Side-chain changes in a minibinder against a histidine-containing phosphotransfer protein

The target was the histidine-containing phosphotransfer protein of Rhynchospora pubera.

Target sequence: MDVSQLQCTYSDLYSSIFSEGIVNEQFTVMQQLGDENDPCFVYEMAALFFNSVPTQIDELSKNLKQQVVEYKNIDVHVHTLKGASATFGAQRMINVCIDFLKYCCANDLQGCLKCIQQLNQEFLELKIKVEALFKVEKQIVAAGGSVPIVACKNT

Starting binder sequence: LLEQLKRAHKATIAEADRTLGGIADKIEAAKYSSGLHKMFAQEFKRTAMEYRGMIKRLEQLIAEAEQ

Computed backbone of the complex, before any changes:
Amino acid sequence: MDVSQLQCTYSDLYSSIFSEGIVNEQFTVMQQLGDENDPCFVYEMAALFFNSVPTQIDELSKNLKQQVVEYKNIDVHVHTLKGASATFGAQRMINVCIDFLKYCCANDLQGCLKCIQQLNQEFLELKIKVEALFKVEKQIVAAGGSVPIVACKNT
Amino acid sequence: LLEQLKRAHKATIAEADRTLGGIADKIEAAKYSSGLHKMFAQEFKRTAMEYRGMIKRLEQLIAEAEQ
């Protein structure tokens, strides 16, 4: 695949991630912080996020299965996950975390469990699409091309 | 020692998540003000690099302790 085809693939995938509401403008801010002096910054931030989320979801699931559910502790943990999601710009995950906090406030176990399922689904979709985007980006750079600047504001 | 390092690693990542998430909220809230947006984006990068350094150091120490 030549550089021009890779650049089109990148632009299309980037635009779709925004238009589907998977990420927000913070995702762009985070990517723009990577530069010539620190080219791996974005990949390292993504690795921290992608590696920590499954563990956090598993821990939330474990806490929800206790005989006595400590909703105050779950609330604190969901705020941490929301912060990580906001850091990465993971808008759909942020939205689920907002709902999760409402269910924590209401001591609604079934609502919380539904949010766990939603978080797993949204995380998997985000991870697959972002990793695909990064793979195409690396292929462009390896071929000596320039990564397109995608001016996509609509989500 | 190894268990202490693993706990510190997990705690540092959790702190980074909360702190950087707070700055990201400020960035989103400032998206229509170029001055504030730029200021918070610079704060975000500086803070993220500090946490990256701490996390990488802990990962190095964990790897050394496991050999």

All structures and changes in binding described here were computational predictions, not measurements.

The first design, M49R in the binder's second helix, was expected to leave affinity about the same. The methionine had packed against target F41, whereas the arginine only grazed target L33. That packing appeared dispensable in this setting, and the starting binder remained the current lead.

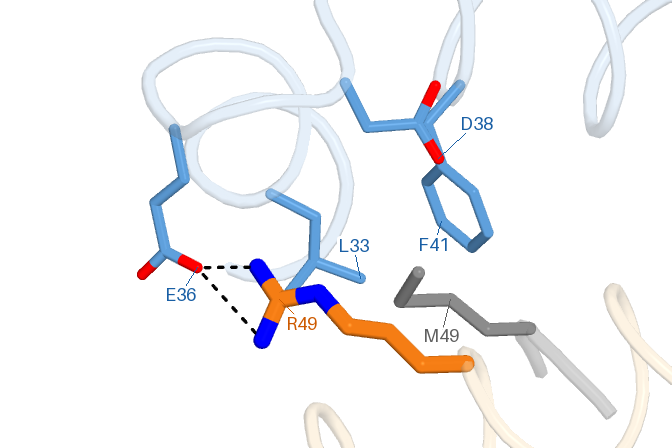
M49R near target L33, E36, D38 and F41, with the old side chain gray, the new one orange and target residues blue. Dashes in these pictures mark polar contacts in a single prediction; the description keeps to bonds found in a majority of the models.

L20F, in the first helix, was expected to reduce affinity greatly. The leucine had rested against target T87, and with phenylalanine the binder could not be placed reliably. A rigid aromatic ring may have been too bulky for this spot.

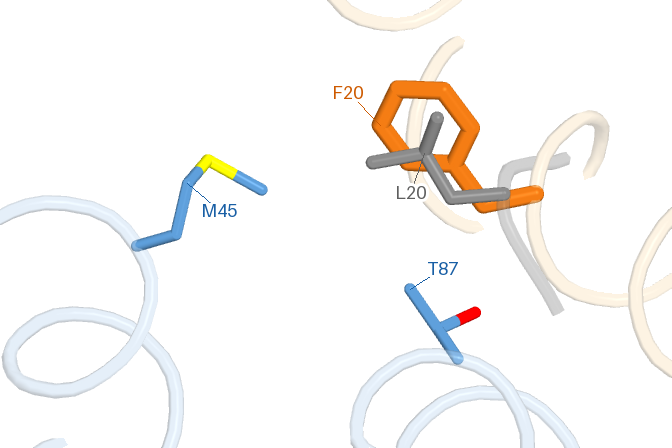
L20F beside target M45 and T87.

Combining K45H and A48M in the second helix brought a large expected reduction in affinity. Binder K45 had formed a salt bridge with target D35 and a hydrogen bond to the backbone of target L33, while binder A48 lay against target F41 and M45. No dependable binding arrangement emerged. Histidine's shorter reach or methionine's extra bulk could have been responsible.

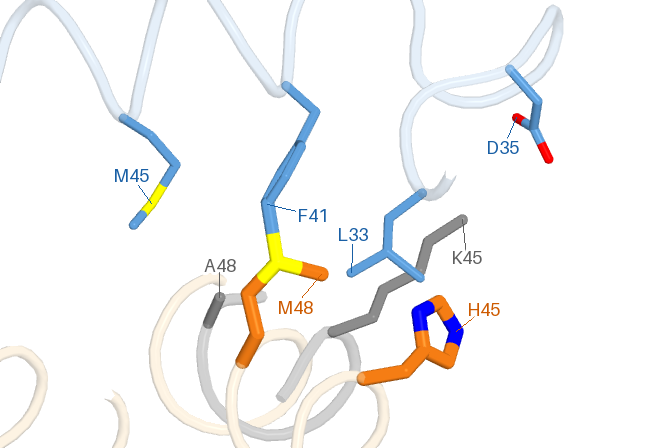
K45H and A48M with target L33, D35, F41 and M45.

A24Y with F44G was also expected to reduce affinity sharply. Binder A24, in the first helix, had touched target Q26 and A86, and binder F44, in the second, had covered target L33 and T87. The variant's position was uncertain. Tyrosine might have crowded its site, while glycine removed a hydrophobic side chain and might have loosened the helix.

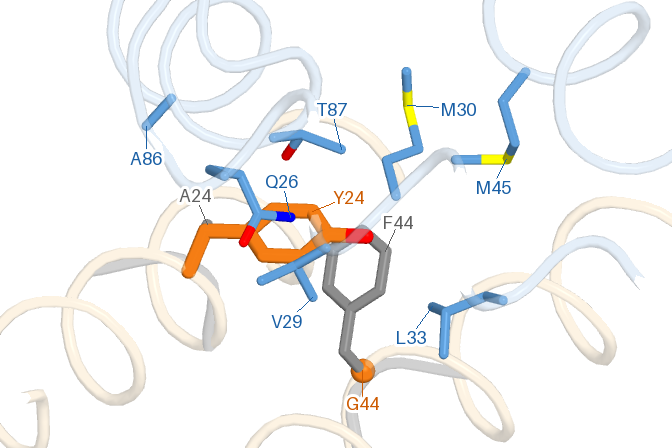
A24Y and F44G, laid onto the earlier pose, with target Q26, V29, M30, L33, M45, A86 and T87.

Expected affinity fell steeply with the first-helix pair R18Y and L20I. Binder R18 had made no consistent target contact, and binder L20 had met target T87. The design found no convincing placement. Isoleucine branches closer to the backbone than leucine and may have fitted poorly, although an effect of the tyrosine could not be excluded.

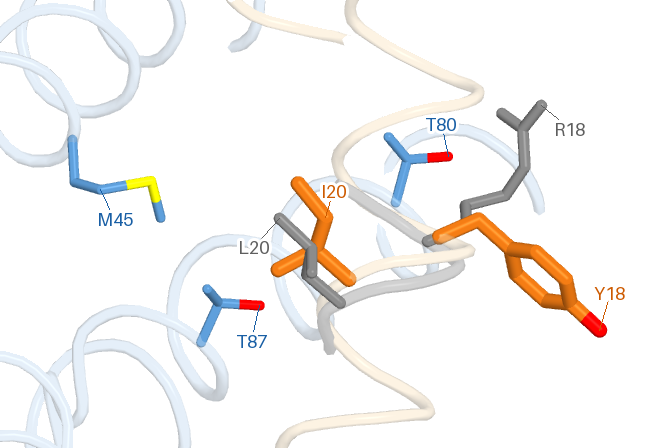
R18Y and L20I near target M45, T80 and T87.

A24V with R52L was expected to enhance affinity greatly. Valine kept the alanine's contacts with target Q26 and A86. In the second helix, binder position 52 gave up salt bridges with target D38 and E44 and packed as leucine against target F41, E44 and M45. Elsewhere, binder I13 reached target L48, binder F44 reached target F41, and binder K45 added a salt bridge with target D38. Leucine plausibly suited this largely hydrophobic patch better than arginine, though neither change was tested alone. Both were carried forward in the current lead.

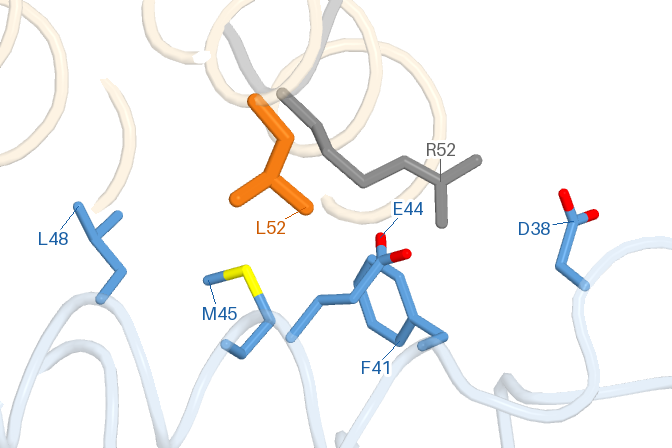
R52L among target D38, F41, E44, M45 and L48.

On that background, D17E with F44L was expected to reduce affinity severely. Binder D17, in the first helix, had lain against target A84, and binder F44 against target L33, F41 and T87. The complex became too uncertain to show whether the longer acid, the smaller hydrophobic group or their combination was at fault.

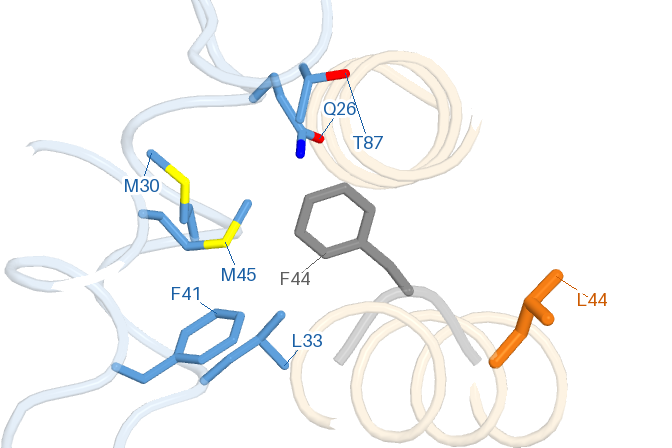
F44L, laid onto the earlier pose, with target Q26, M30, L33, F41, M45 and T87.

A large reduction in affinity was expected from L20Q with K31R. Binder K31 sat in a loop without a lasting target partner, so the likelier cause was the polar amide replacing the leucine beside target T87. With no trustworthy bound structure, this remained an inference.

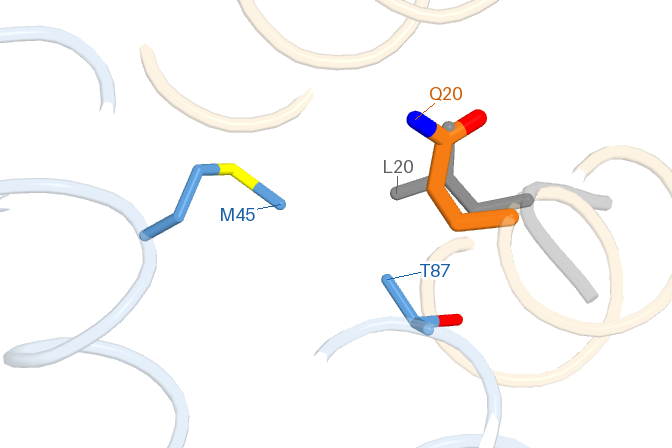
L20Q, laid onto the earlier pose, beside target M45 and T87.

K45I alone was expected to reduce affinity greatly. The lysine had packed along target L33, D38 and F41, hydrogen-bonded to the L33 backbone and formed salt bridges with target D35 and D38. Isoleucine could supply none of those polar interactions, which probably explained why the binder lost its well-defined position.

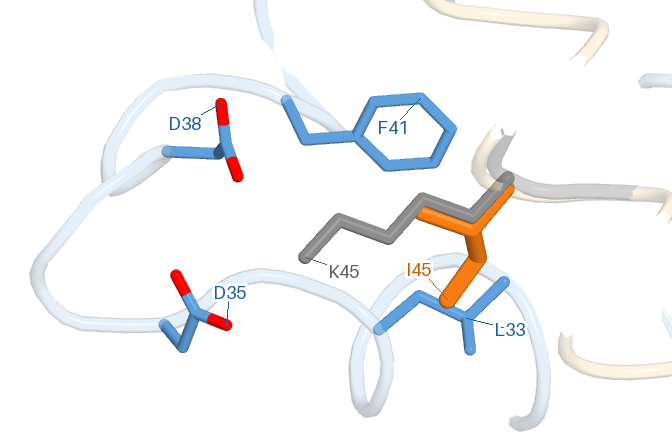
K45I, laid onto the earlier pose, with target L33, D35, D38 and F41.

Pairing K45T with M49Y likewise cut expected affinity sharply, leaving the placement unresolved. Threonine can form hydrogen bonds, but it lacked the lysine's length and charge for engaging the target's acidic loop. Binder M49 had touched target D38 and F41, and the tyrosine's separate effect was unknown.

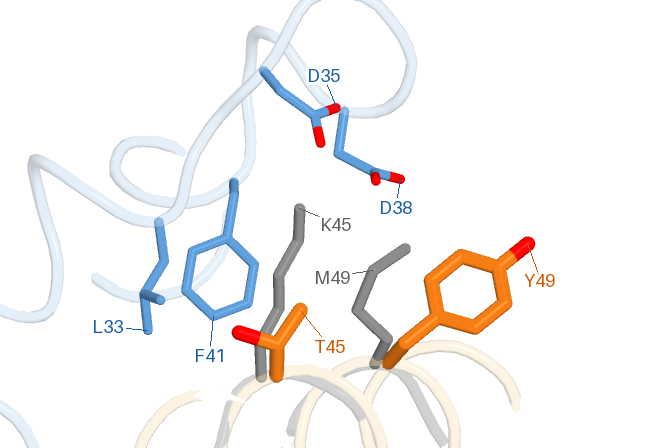
K45T and M49Y, laid onto the earlier pose, with target L33, D35, D38 and F41.

G21T with K56H was expected to leave affinity essentially unchanged. In the first helix, binder G21 had only brushed target T87, whereas threonine hydrogen-bonded to T87 and to the backbone of target G83. In the second, binder position 56 traded a salt bridge with target E44 for simple packing. Gain and loss may have cancelled, and neither change was kept.

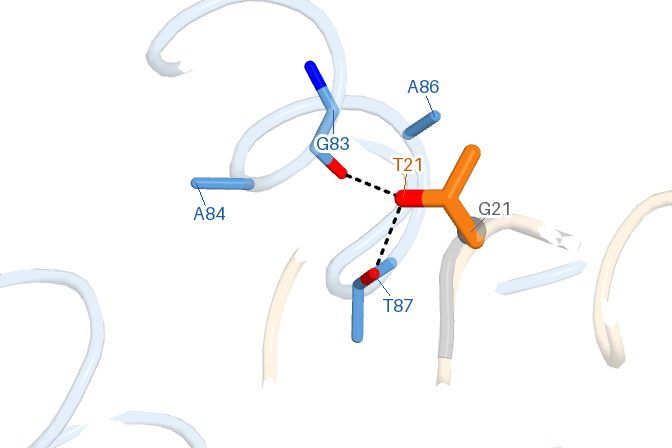
G21T near target G83, A84, A86 and T87.

Together, F44L and M49R were expected to enhance affinity. Binder L44 retained contact with target L33 but lost target F41 and T87. Binder R49 still packed against target F41 and added salt bridges with target D38 and E44. Binder D17 and V24 also gained contacts with target T80 and T87, respectively. M49R had been neutral earlier, so it may have become useful once R52L freed those two acids, although F44L could also have contributed. The design became the current lead.

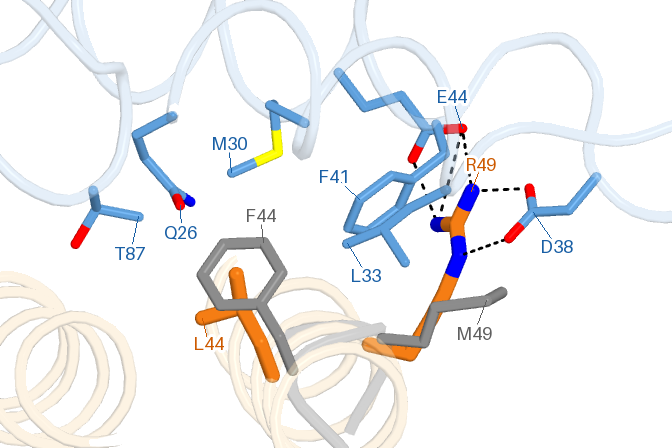
F44L and M49R with target Q26, M30, L33, D38, F41, E44 and T87.

D17T with K45L was expected to reduce affinity heavily. Binder D17 had hydrogen-bonded to target Q56 and touched target T80 and A84, and the variant had no reliable orientation. Given the K45I result, losing the lysine's bonds to target L33, D35 and D38 could have sufficed, leaving the threonine's role open.

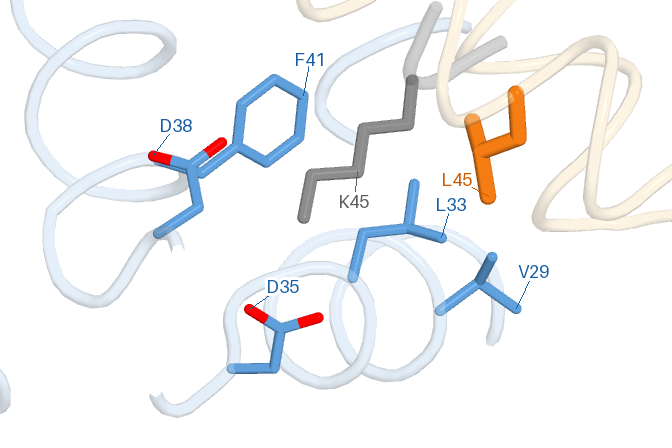
K45L, laid onto the earlier pose, with target V29, L33, D35, D38 and F41.

For A48F, the expectation was a large reduction in affinity. The ring kept the alanine's partners, target F41 and M45, and also reached target E44 and L48, but binder L52 lost contact with target M45. Despite touching more of the target, the larger residue probably disrupted a close fit that alanine allowed.

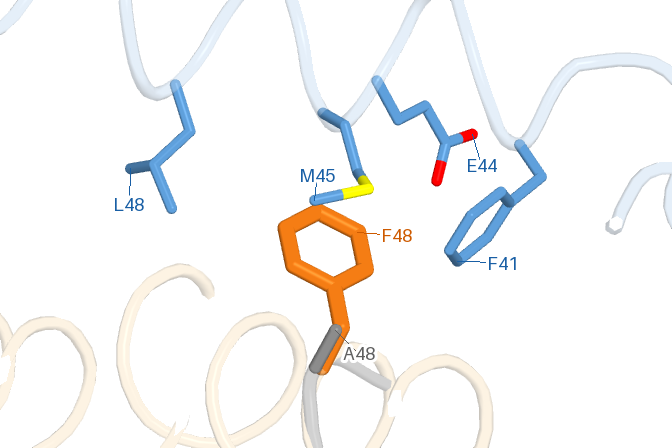
A48F against target F41, E44, M45 and L48.

G21Y with Q42F was expected to reduce affinity. Tyrosine lay against target G83 and A86, replacing the glycine's backbone hydrogen bond to target T87. In the second helix, binder Q42 had skimmed target L33, and phenylalanine found no stable partner. Binder D17 and V24 lost contact with target T80 and A86, respectively, suggesting that the tyrosine nudged the first helix away.

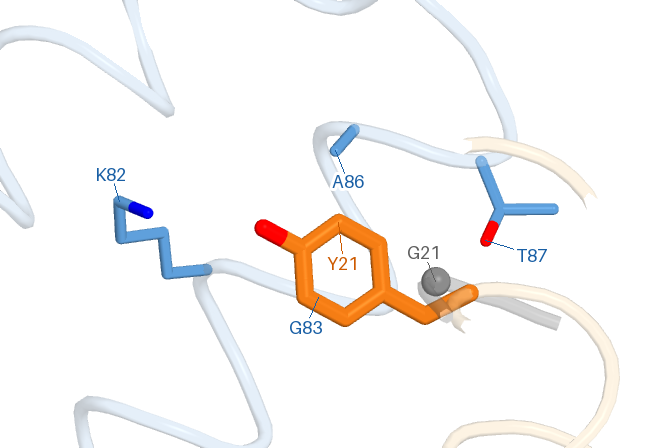
G21Y near target K82, G83, A86 and T87.

Reduced affinity was also expected from R49S. The short, neutral serine lost the salt bridges with target D38 and E44 and scarcely reached target F41. This supported the value of a long, positively charged side chain here in the current lead.

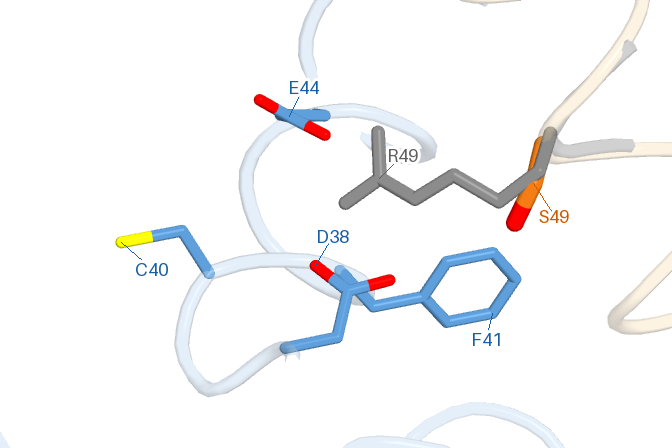
R49S with target D38, C40, F41 and E44.

D17W was expected to enhance affinity greatly. Tryptophan gave up the aspartate's hydrogen bond to target Q56, kept target T80 and A84, and extended to target M45, L48, F49 and T87. It also hydrogen-bonded to target S52. The indole appeared to fill a mostly hydrophobic hollow while offering its ring NH to a polar partner. This design became the current lead.

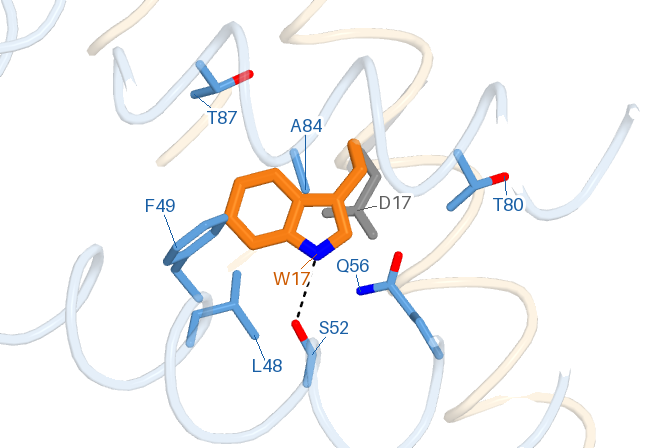
D17W among target L48, F49, S52, Q56, T80, A84 and T87.

K10M with A41I was expected to reduce affinity steeply. In the first helix, binder position 10 exchanged a salt bridge with target E59 for packing against target H77 and T80 and a backbone hydrogen bond to T80. In the second, binder A41 had lightly touched target V29 and L33, while isoleucine made no persistent contact. The binder shifted, bringing its R7 to target N73 and V76 and moving its I13 from target L48 to T80. Binder W17 lost target M45 and S52, so the salt bridge may have helped keep the tryptophan seated.

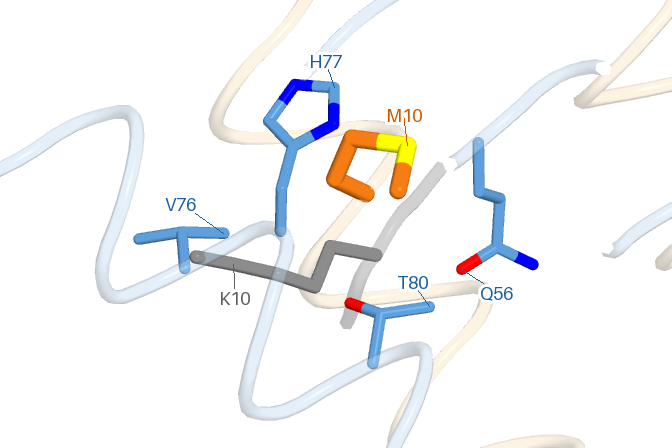
K10M, with the old binder laid onto the new pose, near target Q56, V76, H77 and T80.

A14R, in the first helix, made no appreciable difference to expected affinity. Alanine had hardly reached target T80, whereas arginine packed against it and formed a salt bridge with target E59. Binder W17 lost its own contact with target T80, perhaps offsetting the gain, and the change was not retained.

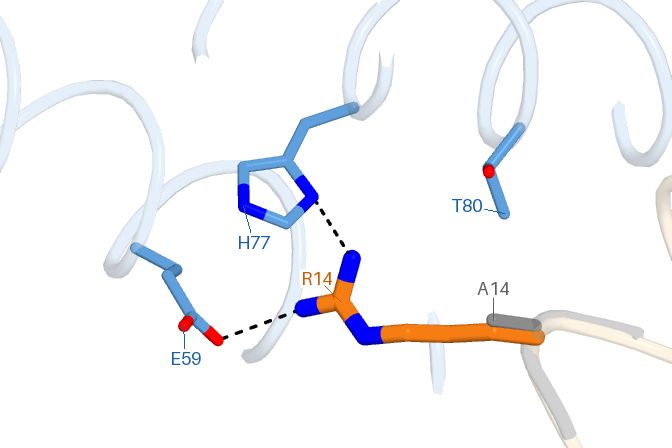
A14R with target E59, H77 and T80.

The best design overall carried D17W, A24V, F44L, M49R and R52L. Its interface was modelled with confidence, and its predicted affinity was far above that of the starting binder.

Final binder sequence: LLEQLKRAHKATIAEAWRTLGGIVDKIEAAKYSSGLHKMFAQELKRTAREYLGMIKRLEQLIAEAEQ

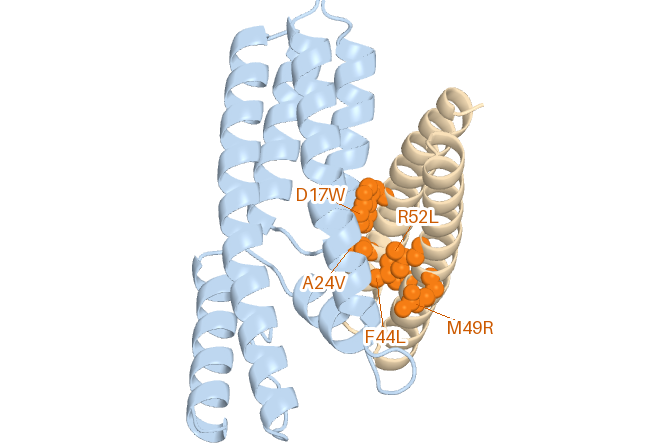
The whole final complex, with the target pale blue, the binder pale orange and side chains differing from the start as orange spheres.

The predictions favored a hydrophobic center flanked by positive charges. The center comprised tryptophan at binder position 17, reaching target M45, L48, F49 and S52, with leucine at 52 and a small alanine at 48 over target F41 and M45. Binder I13 and I55 met target L48, while binder L20, G21 and V24 lay around target T87. At the edges, lysine at binder position 45 engaged target L33, D35 and D38, arginine at 49 paired with target D38 and E44, and lysine at 10 paired with target E59. The support for binder K10, V24, L44 and L52 came only from paired changes.

The predictions disfavored replacing binder K45 or L20, enlarging binder A48 and shortening binder R49 to serine. Paired changes also cautioned against tyrosine at binder positions 21 and 24. Added contacts brought no predicted benefit when they came at the expense of the packing around binder W17 or L52.